# Tuning a nanobody against YoeB

The target is the bacterial endoribonuclease YoeB: MENDQRVTLKVLDLVKETCQDPFKGKGKPEPLKYLDPNTWSRRLTQEHRIVYLVKDDEINFLQARYHY

The starting nanobody, numbered sequentially rather than by an antibody scheme, is: EVQLVESGGGVVQPGGSLRLSCAASGFTYDIGLMYWYRQAAGIERELIASIFADGSAFYVDSVKGRFTISRDNSENTMYLQMNSLRAEDTGLYYCARDVRVGGGPGGFEFTVRRYWGQGTLVTVSS

Backbone model:
Amino acid sequence: MENDQRVTLKVLDLVKETCQDPFKGKGKPEPLKYLDPNTWSRRLTQEHRIVYLVKDDEINFLQARYHY
Amino acid sequence: EVQLVESGGGVVQPGGSLRLSCAASGFTYDIGLMYWYRQAAGIERELIASIFADGSAFYVDSVKGRFTISRDNSENTMYLQMNSLRAEDTGLYYCARDVRVGGGPGGFEFTVRRYWGQGTLVTVSS
């Protein structure tokens, strides 16, 4: 229960940060150039990153991924 | 259906004030980010202020100290108080709001889409 709420709050916070500026801020946003020109990631936890695709008037948030 | 309607634009002399309003409706889930943008003739739309659900605000340097963004406690109206207006503030003012579309609670495969009003014209001239 506590961990689920804490993770949910972190996700919401990072989503808000990403929408305000998809290229700067928390989680050290990094482009994933070898996947797609506009695909980026940010660190959610030590073990998880969020991956998102930046478009003109929207951001598509994809499933979180581990980074090696 | 998400709808945003701006109002409050008009003609004002330099040094004057205007208060813009943005009424929003038609959303089922909202991440709480709202924005004001402006567009002068011949240039791209520029962000000038944003406000979060908790009332905290961000301003670009060119309007900081002169403009104040706020939101109604009833949650569906945002305002921009513009003081000390200058000719360079002339333009079409848009409100915008980020809305989550798709995905359920806790799901990650979703979209946040920015919706725009039609704009309200502000003209600052002597």

All structures and binding effects described here are computed predictions, not measurements.

## CDR3 along the target's strand

Step 1 makes the binder mutation Arg113Lys, and the modelled interaction stays about the same. Arg113, in CDR3, lies against the target's Glu58 and forms a salt bridge with it. Lysine keeps the packing and the positive charge but not the bridge, which suggests that the bridge is dispensable. The starting design remains the current lead.

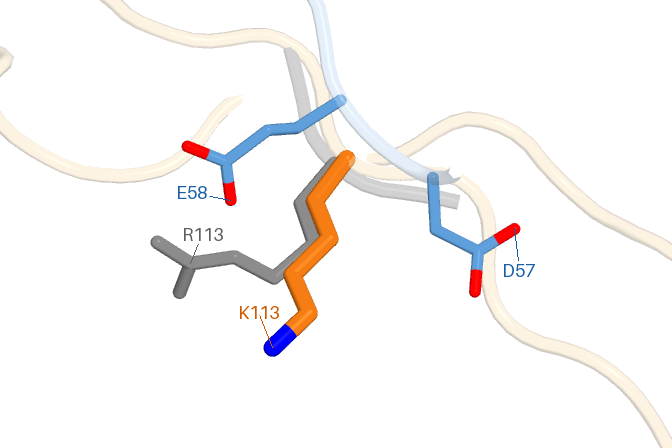
Arg113Lys beside target Asp57 and Glu58, with the old side chain in gray, the new one in orange and target residues in blue. These views use one predicted model apiece and draw its polar contacts as dashes; the description keeps to bonds found in a majority of the models.

Step 2 tries Glu109Leu/Thr111Tyr, and the modelled interaction gets weaker. In the current lead, Glu109 rests on target Leu62, while Thr111 touches target Glu58 and hydrogen-bonds to Asn60. Tyrosine may be too bulky to replace that threonine, but the variant cannot be placed reliably, and either mutation could be responsible.

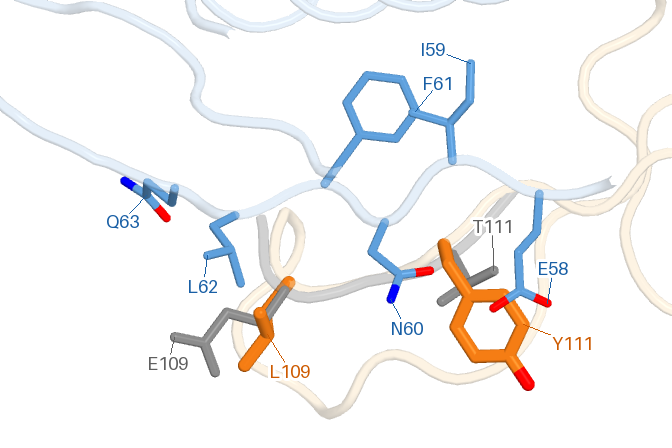
Glu109Leu/Thr111Tyr along the target's Glu58 to Gln63.

With Arg114Asn in step 3, the modelled interaction weakens. Arg114 hydrogen-bonds to the backbone of target Cys19 through its side chain, and to that of target Asp57 through its own backbone. Asparagine is probably too short to reach Cys19, although the variant's placement is too uncertain to confirm this.

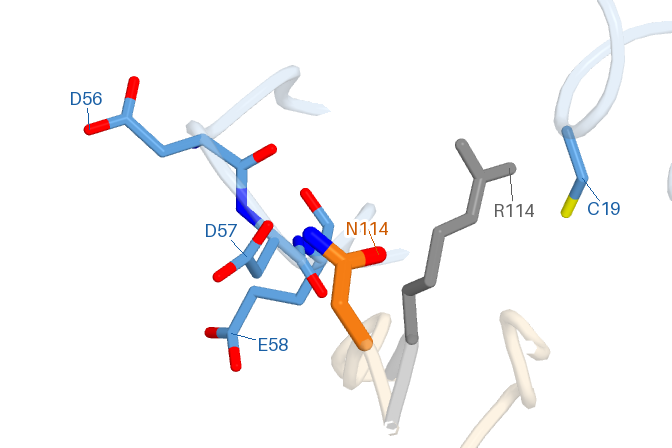
Arg114Asn, laid onto the earlier design's pose, near target Cys19, Asp57 and Glu58.

Step 4, Glu109Phe/Val112Ala, also gives a weaker modelled interaction. Val112 sits against target Cys19 and Phe61, between the helix and the strand, and shares a backbone hydrogen bond with Ile59. Alanine would fill less of that space, while phenylalanine would add bulk near target Leu62. No dependable pose emerges, and the two effects cannot be separated.

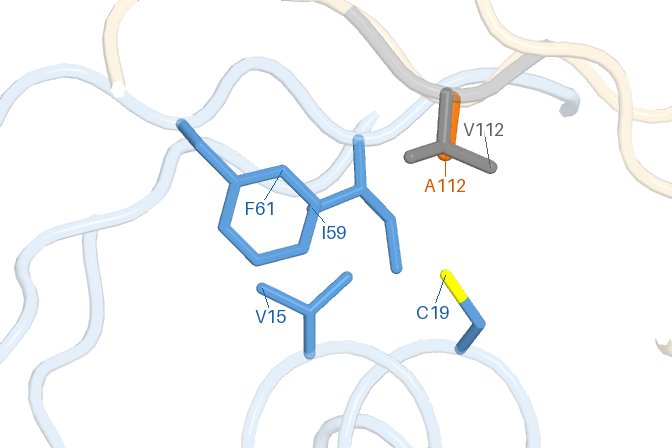
Val112Ala among target Val15, Cys19, Ile59 and Phe61.

Step 5 introduces Phe110Met/Val112Ser, and the modelled interaction gets much weaker. Phe110 covers target Val15 and Phe61, so it shares a hydrophobic patch with Val112. Exchanging a ring for a flexible chain and a valine for a small polar residue plausibly strips away much of that cover, though the new contacts cannot be read with confidence. The starting design is still the current lead.

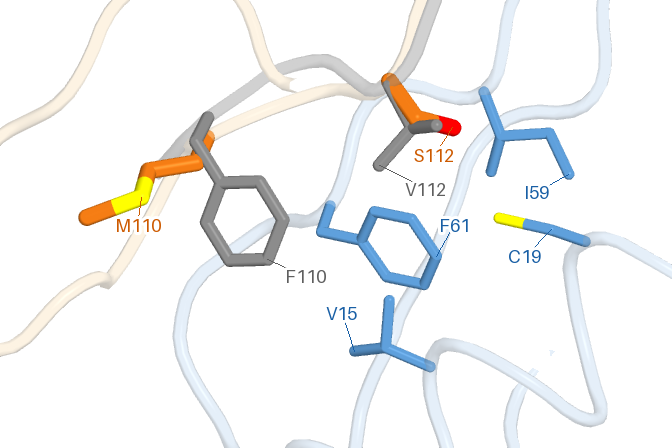
Phe110Met/Val112Ser, laid onto the earlier design's pose, with target Val15, Cys19, Ile59 and Phe61.

In step 6, Val99Ser/Arg113Lys makes the modelled interaction stronger. Binder position 99 has no lasting contact with the target as either residue, and Lys113 again lies against target Glu58 without the salt bridge. Elsewhere, the binder's Phe108 gains contacts with target Leu53, Asn60 and Phe61. Because Arg113Lys alone is neutral, the gain probably depends on Val99Ser, perhaps through the way CDR3 settles. Both mutations pass into the current lead.

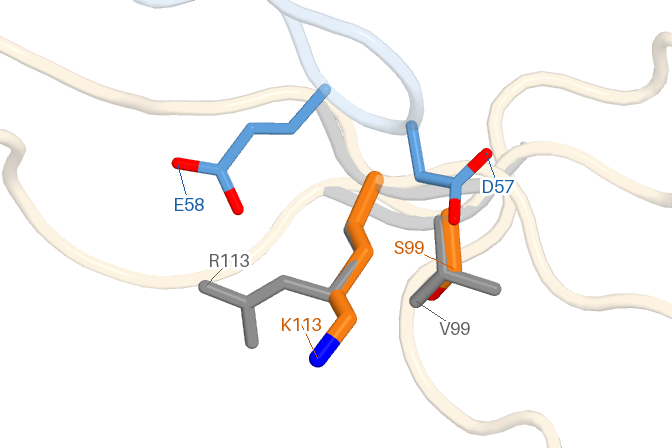
Val99Ser/Arg113Lys, shown with target Asp57 and Glu58.

Step 7 makes Glu109Pro, and the modelled interaction strengthens. In the current lead, Glu109 touches target Leu62 and hydrogen-bonds to the backbones of Phe61 and Gln63. Proline keeps only the Leu62 contact, while the neighbouring Phe108 trades target Leu53 and Asn60 for Gln63 and Ala64. Proline restricts the backbone, so it may hold the loop in a shape that is worth more than the lost bonds. The mutation is carried forward.

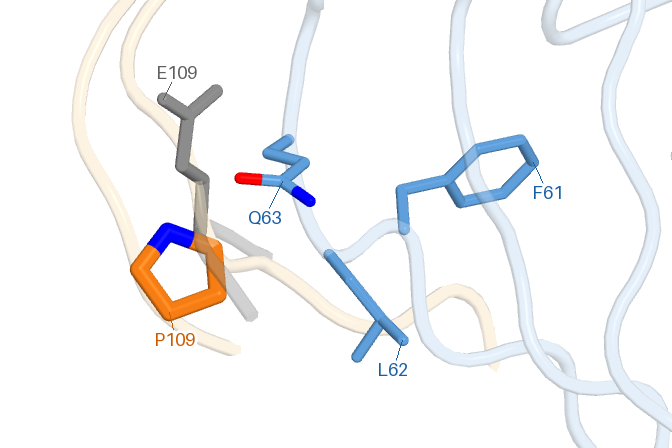
Glu109Pro next to target Phe61, Leu62 and Gln63.

## Where the strand meets the helix

Val112Leu, in step 8, weakens the modelled interaction. Leucine still touches target Cys19, but valine's contact with Phe61 and backbone bond to Ile59 are gone, and the nanobody adopts a different pose. Both side chains are hydrophobic, so size and shape are the likely issue: valine is compact, and its branching near the backbone suits an extended strand.

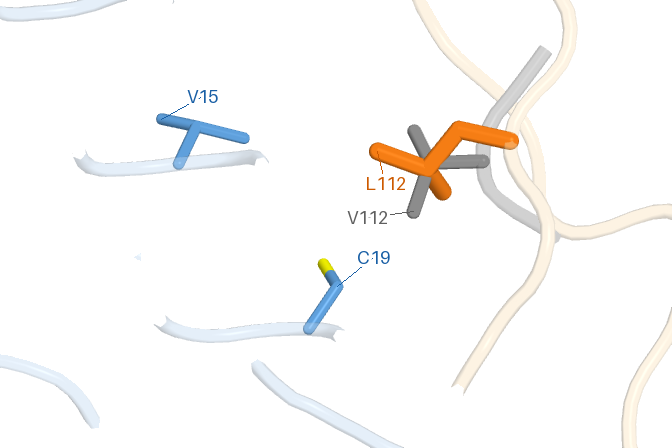
Val112Leu near target Val15 and Cys19, with the old binder laid onto the new pose.

Step 9 tests Leu33Ile/Val112Leu, and the modelled interaction is again weaker than the current lead's. The nanobody binds in a different pose in the model, with Leu112 touching only target Cys19. Binder residue 33, in CDR1, moves from target Lys16 to Phe61. That switch may simply follow from the repositioning, so it says little about isoleucine itself.

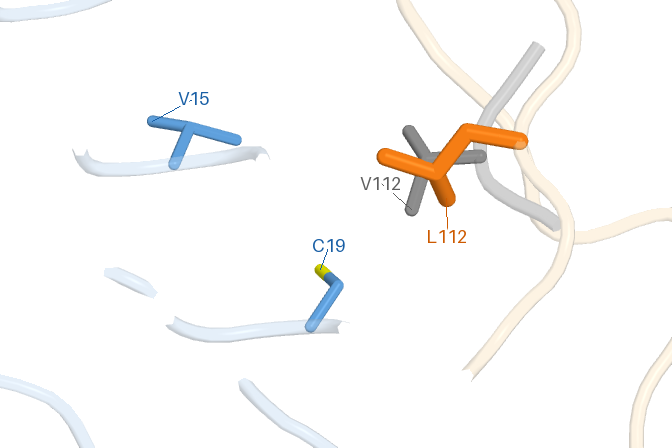
Val112Leu in the double mutant, with target Val15 and Cys19 and the old binder laid onto the new pose.

Step 10 takes Thr111Tyr alone, and the modelled interaction becomes far weaker. Tyrosine lies against target Glu58 and Asn60, but threonine's hydrogen bond to Asn60 disappears and the pose shifts. Both residues carry a hydroxyl, but tyrosine holds it much farther from the backbone, which presumably suits this close approach poorly. Thr111 stays.

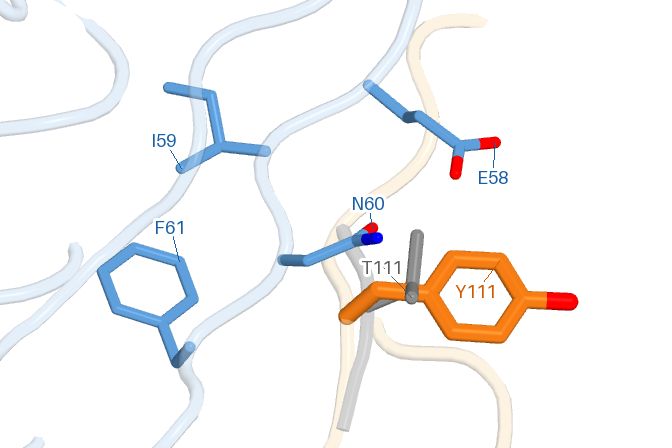
Thr111Tyr against the target's Glu58 to Phe61.

## CDR1, CDR2 and the target's helix

Step 11 makes Phe58Lys in the binder's CDR2, and the modelled interaction gets stronger. Old and new side chains alike only graze target Gln20. Nearby, binder Leu33 gains a contact with Gln20, while binder Ser50 loses its hydrogen bond to it. Lysine may suit the rim of the interface better than an oily ring, but the contacts do not clearly explain the gain. Lys58 joins the current lead.

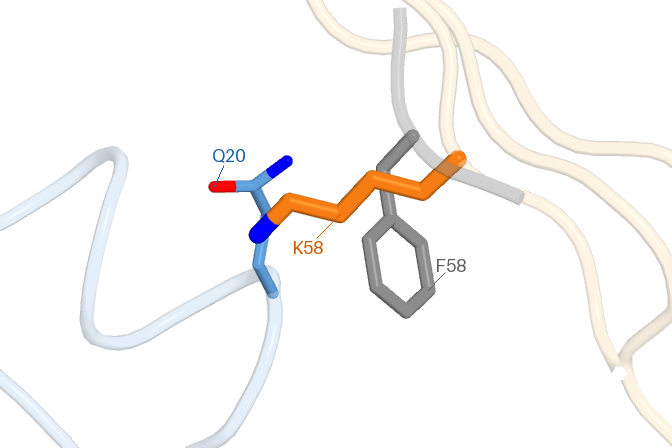
The binder's Phe58Lys near target Gln20.

With Leu33Trp/Phe110Ile in step 12, the modelled interaction gets weaker. Trp33 keeps the contact with target Gln20 and replaces packing against Lys16 with a hydrogen bond to its backbone. Ile110 holds on to target Phe61, backbone bond included, but no longer reaches Val15. Binder Ser50 regains its bond to Gln20, while Pro109 and Thr111 lose their packing against target Leu62 and Glu58, respectively. Thinner hydrophobic cover is a plausible cause, though neither mutation is tested alone.

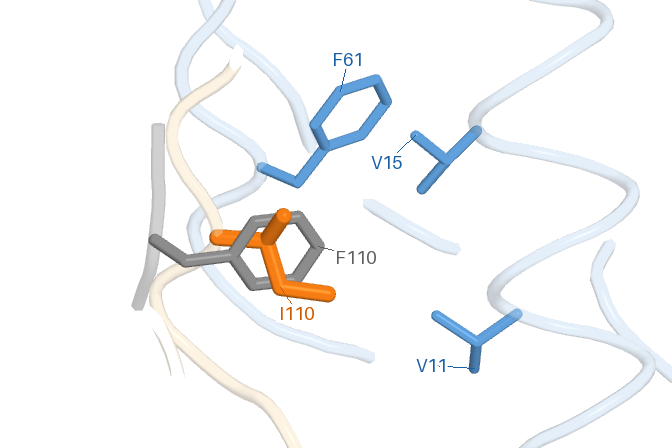
Phe110Ile facing target Val11, Val15 and Phe61.

Step 13, Ser50Val, leaves the modelled interaction weaker. Ser50 just brushes target Gln20, and valine makes no consistent contact at all. Other binder residues lose packing too: Leu33 with target Gln20, Phe52 with Lys16, and Trp116 with Asp57. The bulkier, nonpolar side chain may disturb how its neighbours sit, so even a marginal position can matter.

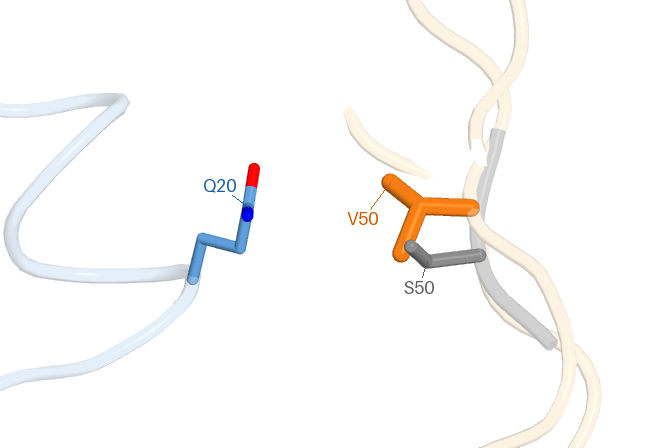
Ser50Val beside target Gln20.

## CDR3 side chains from position 110 to 114

In step 14, Lys113Gln makes the modelled interaction much weaker. Glutamine hydrogen-bonds to the backbone of target Asp57 but gives up lysine's contact with Glu58. Binder Leu33 and Trp116 also stop packing against target Gln20 and Asp57. Since arginine and lysine perform alike here, a long, positive side chain beside these acidic residues seems to matter more than a particular salt bridge.

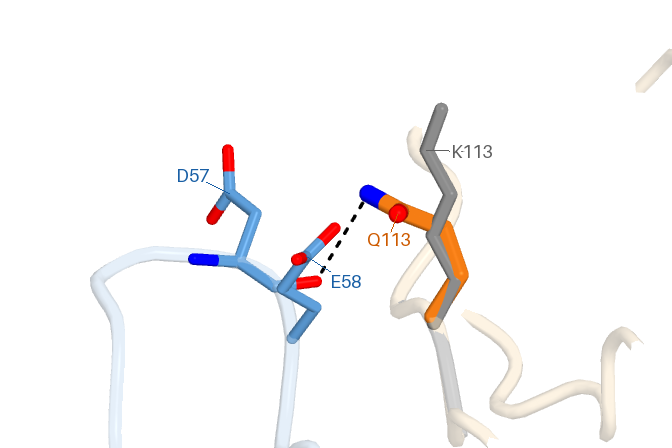
Lys113Gln with target Asp57 and Glu58.

Step 15 tries Thr111Asn, and the modelled interaction weakens. Asparagine touches and hydrogen-bonds to both Glu58 and Asn60 of the target, so the local contacts do not explain the result. Farther away, binder Phe108 loses target Ile50, Leu33 loses Gln20, and Phe52 moves from Lys16 to Gln20, to which binder Ser50 now bonds. Taken with the tyrosine result, this suggests that threonine's compact, strand-favoring shape counts as well as its hydroxyl.

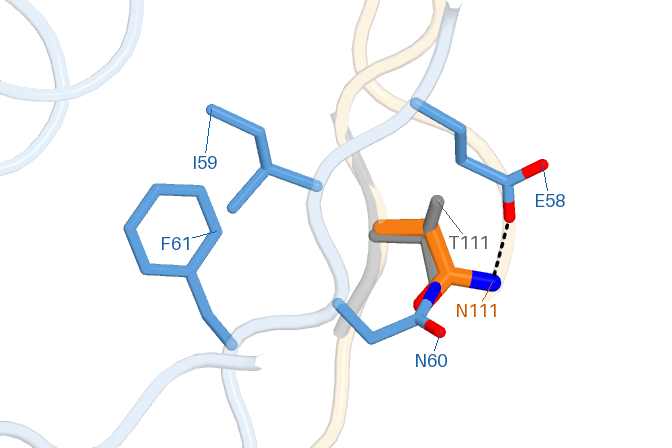
Thr111Asn alongside target Glu58, Ile59, Asn60 and Phe61.

Phe110Asn, in step 16, yields a far weaker modelled interaction. The ring that covers target Val15 and Phe61 gives way to a small amide, and the variant has no trustworthy pose. Polar groups are costly to bury against a nonpolar surface, and this single mutation supports the idea that Phe110 is a hydrophobic anchor.

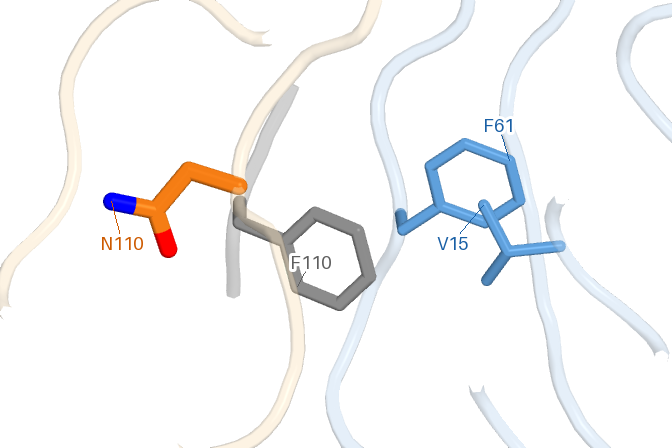
Phe110Asn opposite target Val15 and Phe61.

Step 17 makes Leu33Tyr/Arg114Lys, and the modelled interaction gets weaker. Tyrosine touches target Lys16 and Gln20 just as leucine does. Lys114 keeps the backbone bond to target Asp57 but lacks arginine's bond to Cys19, and binder Phe108 loses target Ile50. A need for arginine's reach would also fit step 3, although tyrosine may contribute. Neither mutation is kept.

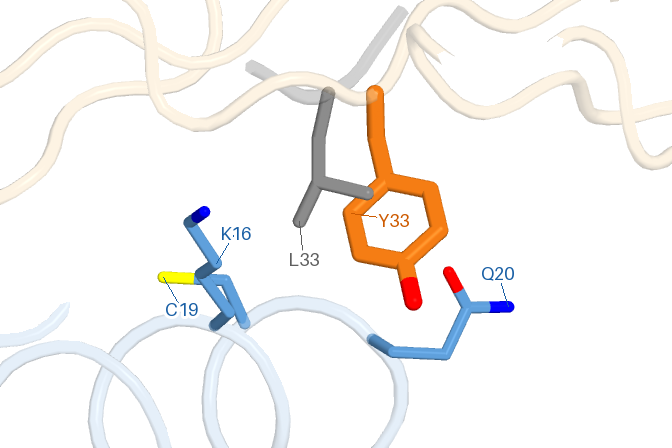
Leu33Tyr against target Lys16, Cys19 and Gln20.

## The interface as a whole

The best design is the current lead from step 11, carrying Phe58Lys/Val99Ser/Glu109Pro/Arg113Lys: EVQLVESGGGVVQPGGSLRLSCAASGFTYDIGLMYWYRQAAGIERELIASIFADGSAKYVDSVKGRFTISRDNSENTMYLQMNSLRAEDTGLYYCARDSRVGGGPGGFPFTVKRYWGQGTLVTVSS

Its modelled interaction is far stronger than that of the starting design, and its interface is predicted with moderate confidence.

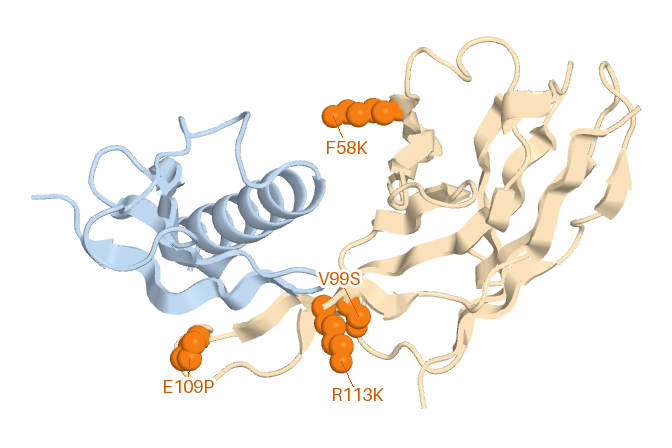
The final complex, with the target in pale blue, the binder in pale orange and the side chains that differ from the start as orange spheres.

The predictions favor a binder whose CDR3 runs along YoeB's strand, with the backbones of binder residues 110, 112 and 114 bonded to target Phe61, Ile59 and Asp57. On the hydrophobic side, they favor an aromatic Phe110 over target Val15 and Phe61, and a compact Val112 against Cys19 and Phe61. Binder Phe108, never mutated here, spreads across target Val11, Ile50 and Phe61 through Ala64.

Among the binder's polar residues, they favor Thr111 bonded to target Asn60, a positive lysine or arginine at 113 beside target Glu58, and Arg114 reaching the backbone of target Cys19. Binder Ile31, Leu33 and Phe52 rest on the helix, and Trp116 meets target Asp57.

The predicted gains come from around this core, with proline at binder position 109, serine at 99 alongside Lys113, and lysine at 58. The predictions argue against shrinking Phe110 or making it polar, resizing Val112, enlarging Thr111, removing the charge at 113, shortening Arg114 or putting valine at 50. An added hydrogen bond is not enough to justify a mutation here, since the modelled interaction can weaken even as new bonds appear.